# Substitutions in an antibody against a ketosteroid isomerase-like protein

The target is a ketosteroid isomerase-like protein from Bacteroidota.

Target sequence: MSTKELVEKYFDAIINGRFEEISMYQSPSYVRWISGEGSWPFGGFQDEQRMAQIFGIIRERFPDGLKITINSIIVEGNKAVVQIRNYAKRIDGRIYDNQIVFLITVENGLITEQKEFLDTIMVNELFCGTLT

Starting antibody Fv, numbered sequentially along each chain: VH: DVQLQESGPSLVKPSQTLSLTCSVTGDSITIGYWSWIRKFPGNRLEYMGYVAFDGNTLYNPSLKSRISITRDTSKNQYYLDLNSVTTEDTATYYCANLKLDYWGQGTLVTVSA VL: DIVLTQSPATLSVTPGNSVSLSCRASQSVEYRLHWYQQKSHESPRLLIKYAKELASGIPSRFSGSGSGTDFTLSINSVETEDFGMYFCQQFKNDLTTFGGGTKLEIK

This is the structural model for those sequences.
């Protein structure tokens, strides 16, 4: 499976919420990092507790879920850059609409590193700020 | 929160099979990777291996011919079998998730005649 | 196998003083290194993840530094509850390995 095919299948599983398939594509050495370390509560490397908090926020604030659209995929060797749009309507009617870039590293047919860069002002306000 | 709990015999005779169970609550073993680790009396830790969400395994090469890690998804449990044990297999055995941020309490298994 | 060498094997300290513990890898693990604390009769507890980040609920007197092959765990103003074993763990390859540990004990 090429790096491109792997990344396409991985994001298809993410878009459709197929968590068992998402785990299939992740290496035992897999790490997830989100930009804004020190700038908002969820910047930096992720762990199971931190991911559970993020999912809890999504469940509480975005009852219709997140709509993810893949805008582009660029592959060079064992690395990929994936640009998505992540859209959601918050329970108070405010709109989350974030352009996100992922830097993906693949080794031995599995994803080993997933770095995510996004608008941290918007995500901090809508995920971590007050509900009005 | 995820909780893991080891169970099984505390005493095993040499040449027999050491069999342990890990019971997992708060998460499904059909997601992620599930590990066994042991601590020897001298405080050395050894990663023994894992069983993955799809049933695939990875074993420490030093144990490869003796170790088996299996699971029962209907019980949300996974298992360690270590064949042909010797007194050098005396250790505290832990189950844990792959990221090692959730550990069981550990169970001491003594191998003696 | 990636070998992790921890030093010193034992470190005696008076509470209130600061200490540093070393972990050296036989080859680069980048930042795929965690630190654990284990007190007597307890399971290991994650202290530092990815070489530098405090795990949830860990006091700020703990800190981690380093990358590649050389890593340090620092404890500012050691408290009596800090005595016990400290392990580093790498997950760069499929097979995880641990360092031999450093025992932190009261002087």
């Amino acid at each position: 499976m090429s790096t491109k095919e792997l990344v396409e299948k991985y994001f298809d599983a993410i878009i459709n919420g197929r968590f068992e398939e998402i785990s299939m594509y992740q290496s035992p050495s897999y790490v997830r990092w989100i930009s804004g370390e020190g700038s908002w509560p969820f910047g930096g490397f992720q762990d199971e507790q931190r991911m559970a908090q993020i999912f809890g926020i999504i469940r509480e604030r975005f009852p219709d879920g997140l709509k993810i659209t893949i805008n582009s995929i660029i592959v060079e060797g064992n690395k990929a850059v994936v640009q998505i749009r992540n859209y959601a309507k918050r329970i108070d009617g405010r709109i989350y609409d974030n352009q996100i870039v992922f830097l993906i590293t693949v080794e031995n047919g599995l994803i080993t590193e997933q770095k995510e860069f996004l608008d941290t002002i918007m995500v901090n306000e809508l995920f971590c700020g007050t509900l009005t | 929160d995820v909780q893991l709990q080891e169970s099984g015999p505390s005493l095993v005779k040499p040449s027999q099979t050491l069999s342990l169970t890990c019971s997992v609550t708060g998460d499904s073993i059909t997601i992620g990777y599930w590990s066994w680790i042991r601590k020897f009396p001298g405080n050395r830790l050894e990663y023994m291996g894992y069983v993955a969400f799809d049933g695939n395994t990875l074993y420490n090469p030093s144990l490869k011919s003796r170790i088996s890690i299996t699971r029962d998804t209907s019980k949300n449990q996974y298992y360690l079998d270590l064949n042909s044990v010797t007194t050098e297999d005396t250790a505290t055995y832990y189950c844990a998730n792959l990221k090692l941020d959730y550990w069981g309490q550990g169970t001491l298994v003594t191998v003696s005649a | 196998d990636i070998v992790l060498t921890q030093s010193p094997a034992t470190l005696s300290v008076t509470p209130g003083n600061s200490v540093s513990l070393s972990c050296r890898a036989s080859q680069s693990v980048e930042y795929r290194l965690h630190w654990y604390q284990q007190k007597s009769h307890e399971s290991p507890r994650l202290l530092i993840k990815y070489a530098k980040e405090l795990a949830s609920g860990i006091p700020s007197r703990f800190s981690g530094s380093g990358s590649g092959t050389d890593f340090t765990l620092s404890i500012n103003s050691v408290e009596t509850e800090d005595f016990g074993m400290y392990f580093c763990q790498q997950f760069k390859n499929d097979l995880t390995t641990f360092g031999g540990g450093t025992k932190l004990e009261i002087k």

All structures and binding effects here are model predictions, so experiments might show otherwise.

## The surface around target V31 and F45

Step 1. Is binding to the target worse or better with light-chain Y31L?

Prediction: Much worse than the starting design, which remains the reference. The tyrosine lies against target V31 and F45 and hydrogen-bonds to E113. With leucine, the antibody has no reliable placement, suggesting that this position needs more reach or a polar tip.

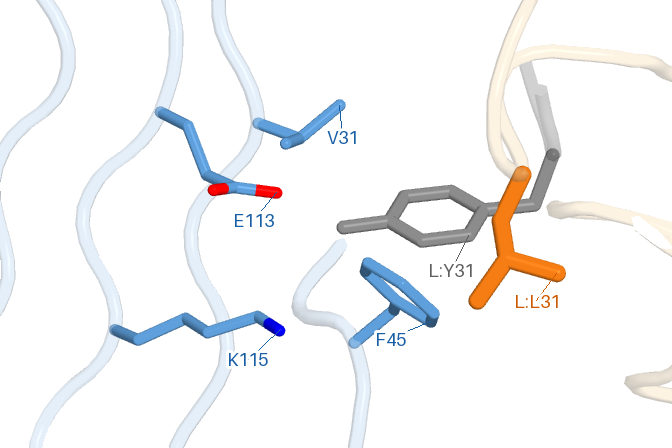
Light-chain Y31L near target V31, F45 and E113, with the old side chain gray, the new one orange and target residues blue. Throughout, dashed lines are the polar contacts of just the one model drawn; some don't hold up in repeat predictions, and the text doesn't count them.

Step 2. Is the effect of light-chain Y31R + E53Q on affinity positive, negative, or null?

Prediction: Positive, and this variant becomes the reference. Arginine keeps the contact with target F45 and trades those with V31 and E113 for a salt bridge to E37. Glutamine preserves the packing and backbone hydrogen bond at target F45, losing a salt bridge to R50 but removing a negative charge near E37. Both changes plausibly suit that acidic residue, though their contributions cannot be separated.

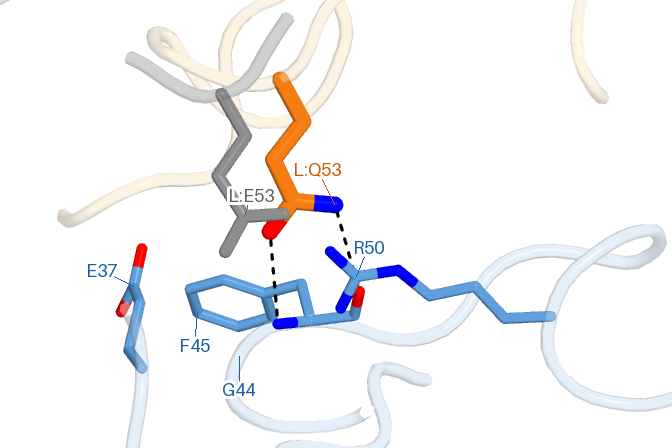
Light-chain E53Q beside target E37, F45 and R50.

Step 3. Is binding to the target enhanced by the heavy-chain F53I + light-chain Y50R variant?

Prediction: No, greatly diminished. In the reference, heavy-chain F53 rests on target M24, while light-chain Y50 covers target V31 and F45. The variant yields no trustworthy complex. Losing either aromatic ring from these hydrophobic contacts could be responsible.

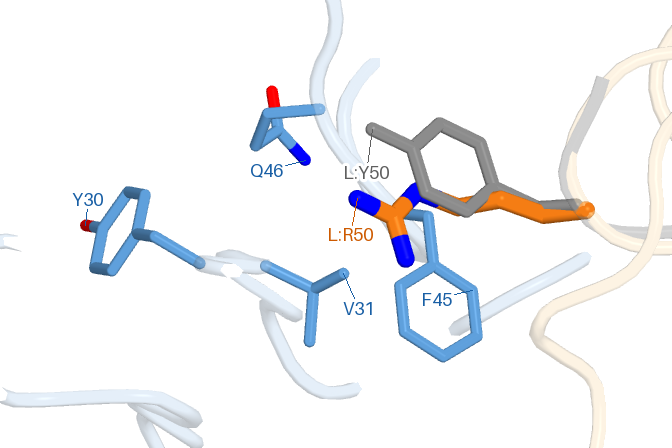
Light-chain Y50R near target V31, F45 and Q46, with the variant superimposed on the reference pose.

Step 4. Rate heavy-chain Y33R + light-chain R32I + Y50N as a modification to the antibody's binding.

Prediction: Very harmful, most likely. The substitutions remove a ring from target P28, an arginine that hydrogen-bonds to the backbone of target S29 and T112, and the ring covering V31 and F45. No dependable binding mode remains, and no single substitution can be blamed.

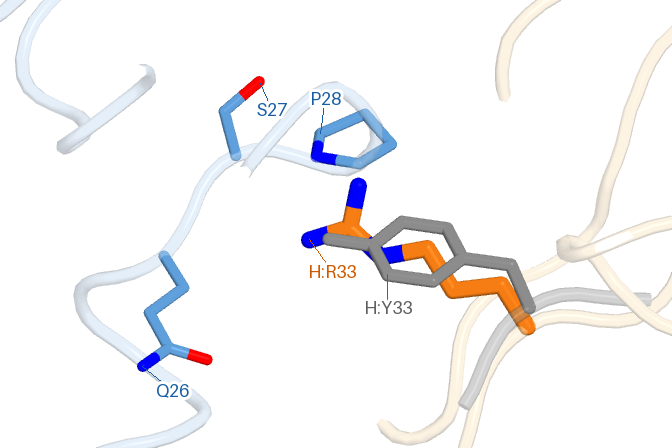
Heavy-chain Y33R near target Q26, S27 and P28, with the variant overlaid on the reference pose.

Step 5. Is binding to the target worse or better with light-chain R32Y?

Prediction: Much worse. Changing this arginine alone leaves the antibody's placement uncertain. A rigid tyrosine probably cannot reach the backbone of both target S29 and T112 while fitting against V31, as the long, flexible arginine does.

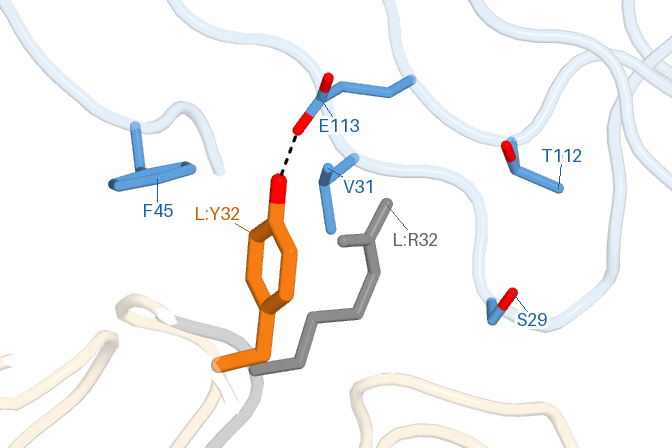
Light-chain R32Y among target S29, V31 and T112.

## The edge at target E48 and Q49

Step 6. Is the effect of heavy-chain D101T + light-chain S56N + N93S on affinity positive, negative, or null?

Prediction: Positive, so all three substitutions enter the reference. Light-chain N56 packs against target Q49, which serine only grazes. Heavy-chain T101 brushes target E48, where the aspartate has no stable contact, and removes a negative charge from an acidic neighborhood. Light-chain position 93 has no lasting contact in either form.

Elsewhere, heavy-chain I31 meets target E20, and heavy-chain Y33 gains contact with target S27 and a hydrogen bond to the Q26 backbone. The benefit may therefore be partly indirect.

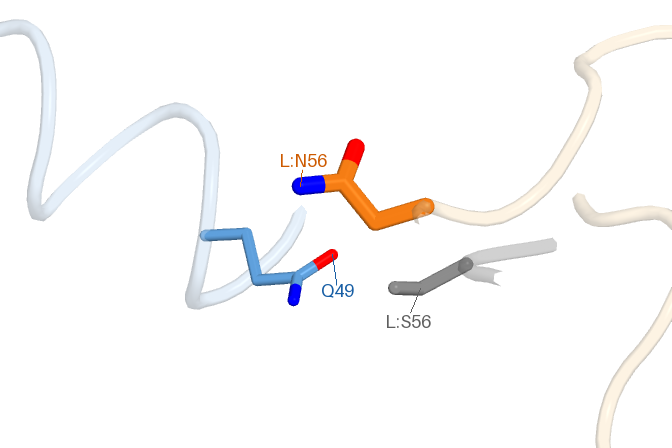
Light-chain S56N next to target Q49.

Step 7. Is binding to the target enhanced by the heavy-chain L100R variant?

Prediction: Yes, enhanced, and the substitution joins the reference. Leucine makes no persistent contact, whereas arginine in this CDR-H3 position lies along target E48 and forms a salt bridge with it. The charge pairing apparently outweighs a lost contact between heavy-chain L98 and target P28.

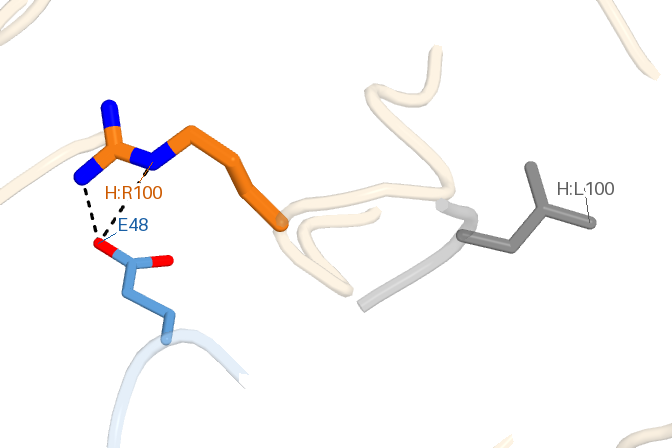
Heavy-chain L100R at target E48, with the earlier antibody superimposed on the new pose.

## Target P28 and its surroundings

Step 8. Rate heavy-chain Y33F as a modification to the antibody's binding.

Prediction: Harmful, most likely. Phenylalanine still packs against target S27 and P28 but lacks the hydroxyl that bonds to the Q26 backbone. Since only that group is removed, the hydrogen bond appears to matter.

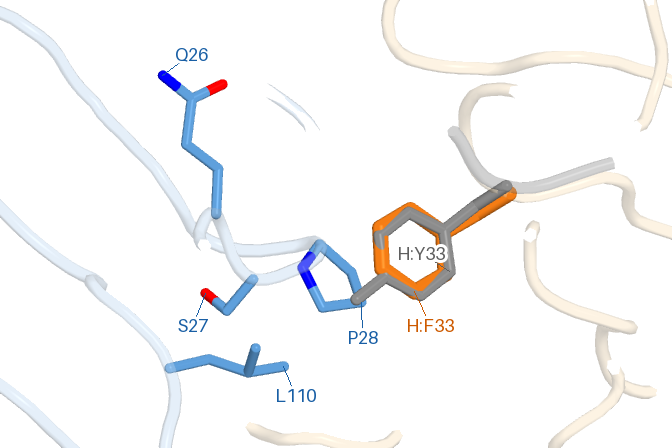
Heavy-chain Y33F against target Q26, S27 and P28.

Step 9. Is binding to the target worse or better with light-chain F91L + D94L?

Prediction: Much worse. F91 fits against target S29 and V31, but the smaller leucine only skims S29. Position 94 exchanges a faint contact with target N108 for packing on P28. That gain seems insufficient, especially as heavy-chain I31 and light-chain K49 and Y50 also lose interactions.

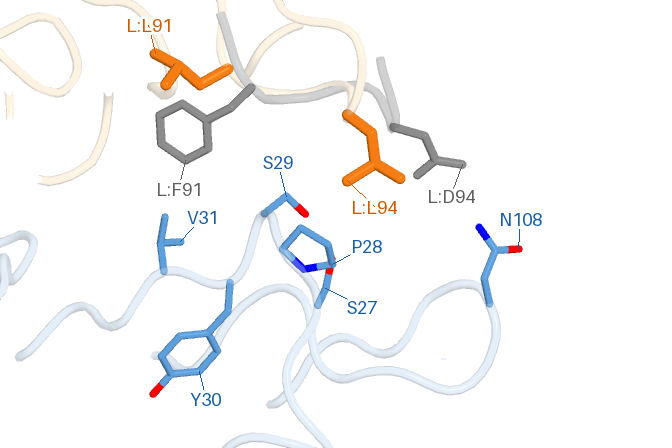
Light-chain F91L + D94L near target P28, S29, V31 and N108.

Step 10. Is the effect of heavy-chain I31R on affinity positive, negative, or null?

Prediction: Roughly null, and the reference keeps isoleucine. Both side chains rest against target E20, and arginine forms no salt bridge there. Placing a positive charge beside an acid does not guarantee a useful pairing.

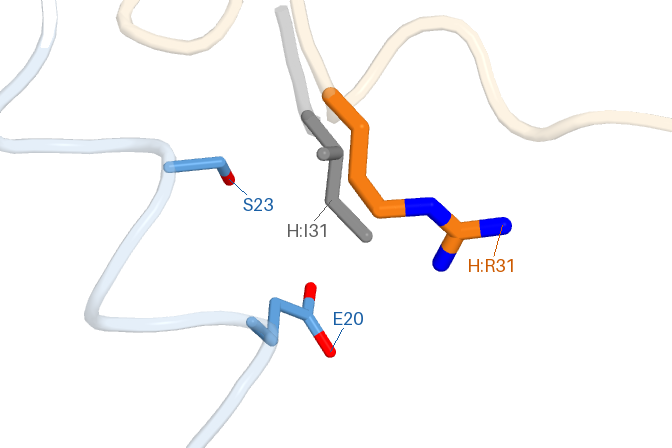
Heavy-chain I31R beside target E20 and S23.

Step 11. Is binding to the target enhanced by the heavy-chain Y50R + light-chain Q53Y + N56F variant?

Prediction: No, greatly diminished. Light-chain Y53 retains the contacts with target F45 and adds a hydrogen bond to E37. However, heavy-chain R50 loses the tyrosine's packing on target P28, and light-chain F56 hardly reaches target Q49, which asparagine both packs against and hydrogen-bonds to. These losses may mask any benefit at position 53.

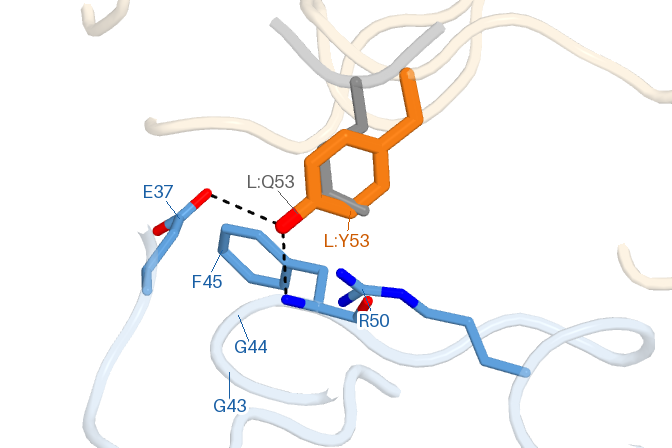
Light-chain Q53Y near target E37, F45 and R50.

Step 12. Rate heavy-chain I31F + Y33M as a modification to the antibody's binding.

Prediction: Very harmful, most likely. Phenylalanine gives up target E20 and only brushes S23. Methionine keeps target P28 but loses S27 and the Q26 hydrogen bond, consistent with the cost seen in step 8. Heavy-chain Y50 and K99 and light-chain F91 also lose contacts along this target loop, suggesting a wider loosening.

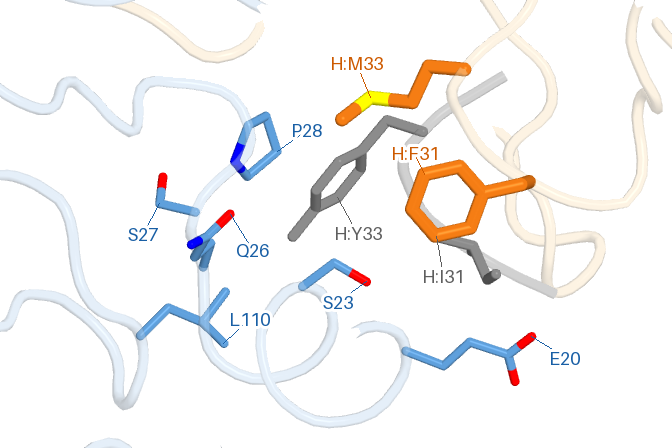
Heavy-chain I31F + Y33M near target E20, S23, Q26, S27 and P28.

## The backbone at target S29 and Y30

Step 13. Is binding to the target worse or better with heavy-chain R100G + light-chain R32H?

Prediction: Worse. Glycine gives up the packing and salt bridge at target E48. Histidine packs against target S29 and V31 and keeps the S29 backbone bond, but misses T112. Light-chain N56 and F91 also lose packing. New hydrogen bonds from heavy-chain T30 to target E20 and heavy-chain N97 to target E48 apparently fail to compensate.

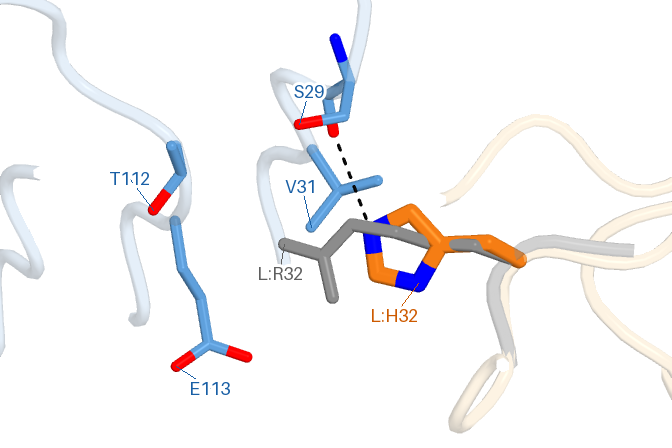
Light-chain R32H among target S29, V31 and T112.

Step 14. Is the effect of heavy-chain I31S + K99R + light-chain R31Y on affinity positive, negative, or null?

Prediction: Negative. Serine trades packing on target E20 for a hydrogen bond to S23. Heavy-chain R99 bonds to target Q26 and lies against Y30, but loses lysine's bond to the Y30 backbone. The restored light-chain tyrosine contacts target F45 without the E37 salt bridge. Any of these exchanges could explain the decline.

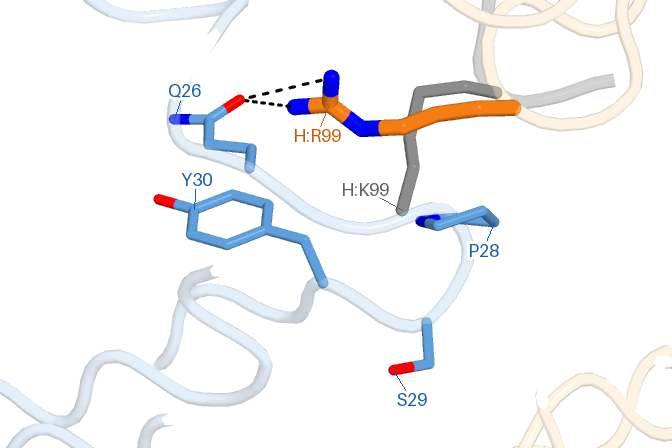
Heavy-chain K99R near target Q26 and Y30.

## What the target wants from a binder

The best design is the reference from step 7, carrying heavy-chain L100R + D101T and light-chain Y31R + E53Q + S56N + N93S. Its interface is modelled confidently, and it is predicted to bind far better than the starting antibody.

Final sequence: VH: DVQLQESGPSLVKPSQTLSLTCSVTGDSITIGYWSWIRKFPGNRLEYMGYVAFDGNTLYNPSLKSRISITRDTSKNQYYLDLNSVTTEDTATYYCANLKRTYWGQGTLVTVSA VL: DIVLTQSPATLSVTPGNSVSLSCRASQSVERRLHWYQQKSHESPRLLIKYAKQLANGIPSRFSGSGSGTDFTLSINSVETEDFGMYFCQQFKSDLTTFGGGTKLEIK

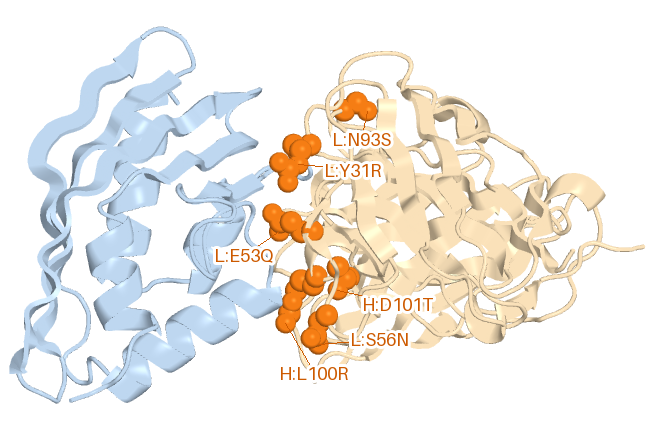
The final complex, with the target pale blue, the antibody pale orange and side chains that differ from the start as orange spheres.

The predictions favor aromatic rings over the target's hydrophobic residues: heavy-chain Y33 and Y50 at P28, heavy-chain F53 at M24, and light-chain Y50 and F91 around V31. Apart from Y33, these are changed only in combinations, so their individual importance is less certain.

They also favor hydrogen bonds to the target backbone, most clearly from the heavy-chain Y33 hydroxyl and light-chain R32, and possibly from heavy-chain K99. Acidic target residues suit arginines that form salt bridges, with heavy-chain R100 at E48 and light-chain R31 at E37. Neutral polar residues accompany the predicted gains at light-chain 53 and 56 and heavy-chain 101, while heavy-chain 31 accepts isoleucine or arginine.

The models argue against leucine at light-chain 31, tyrosine at light-chain 32, and exchanges that sacrifice ring packing or backbone hydrogen bonds for new contacts nearby.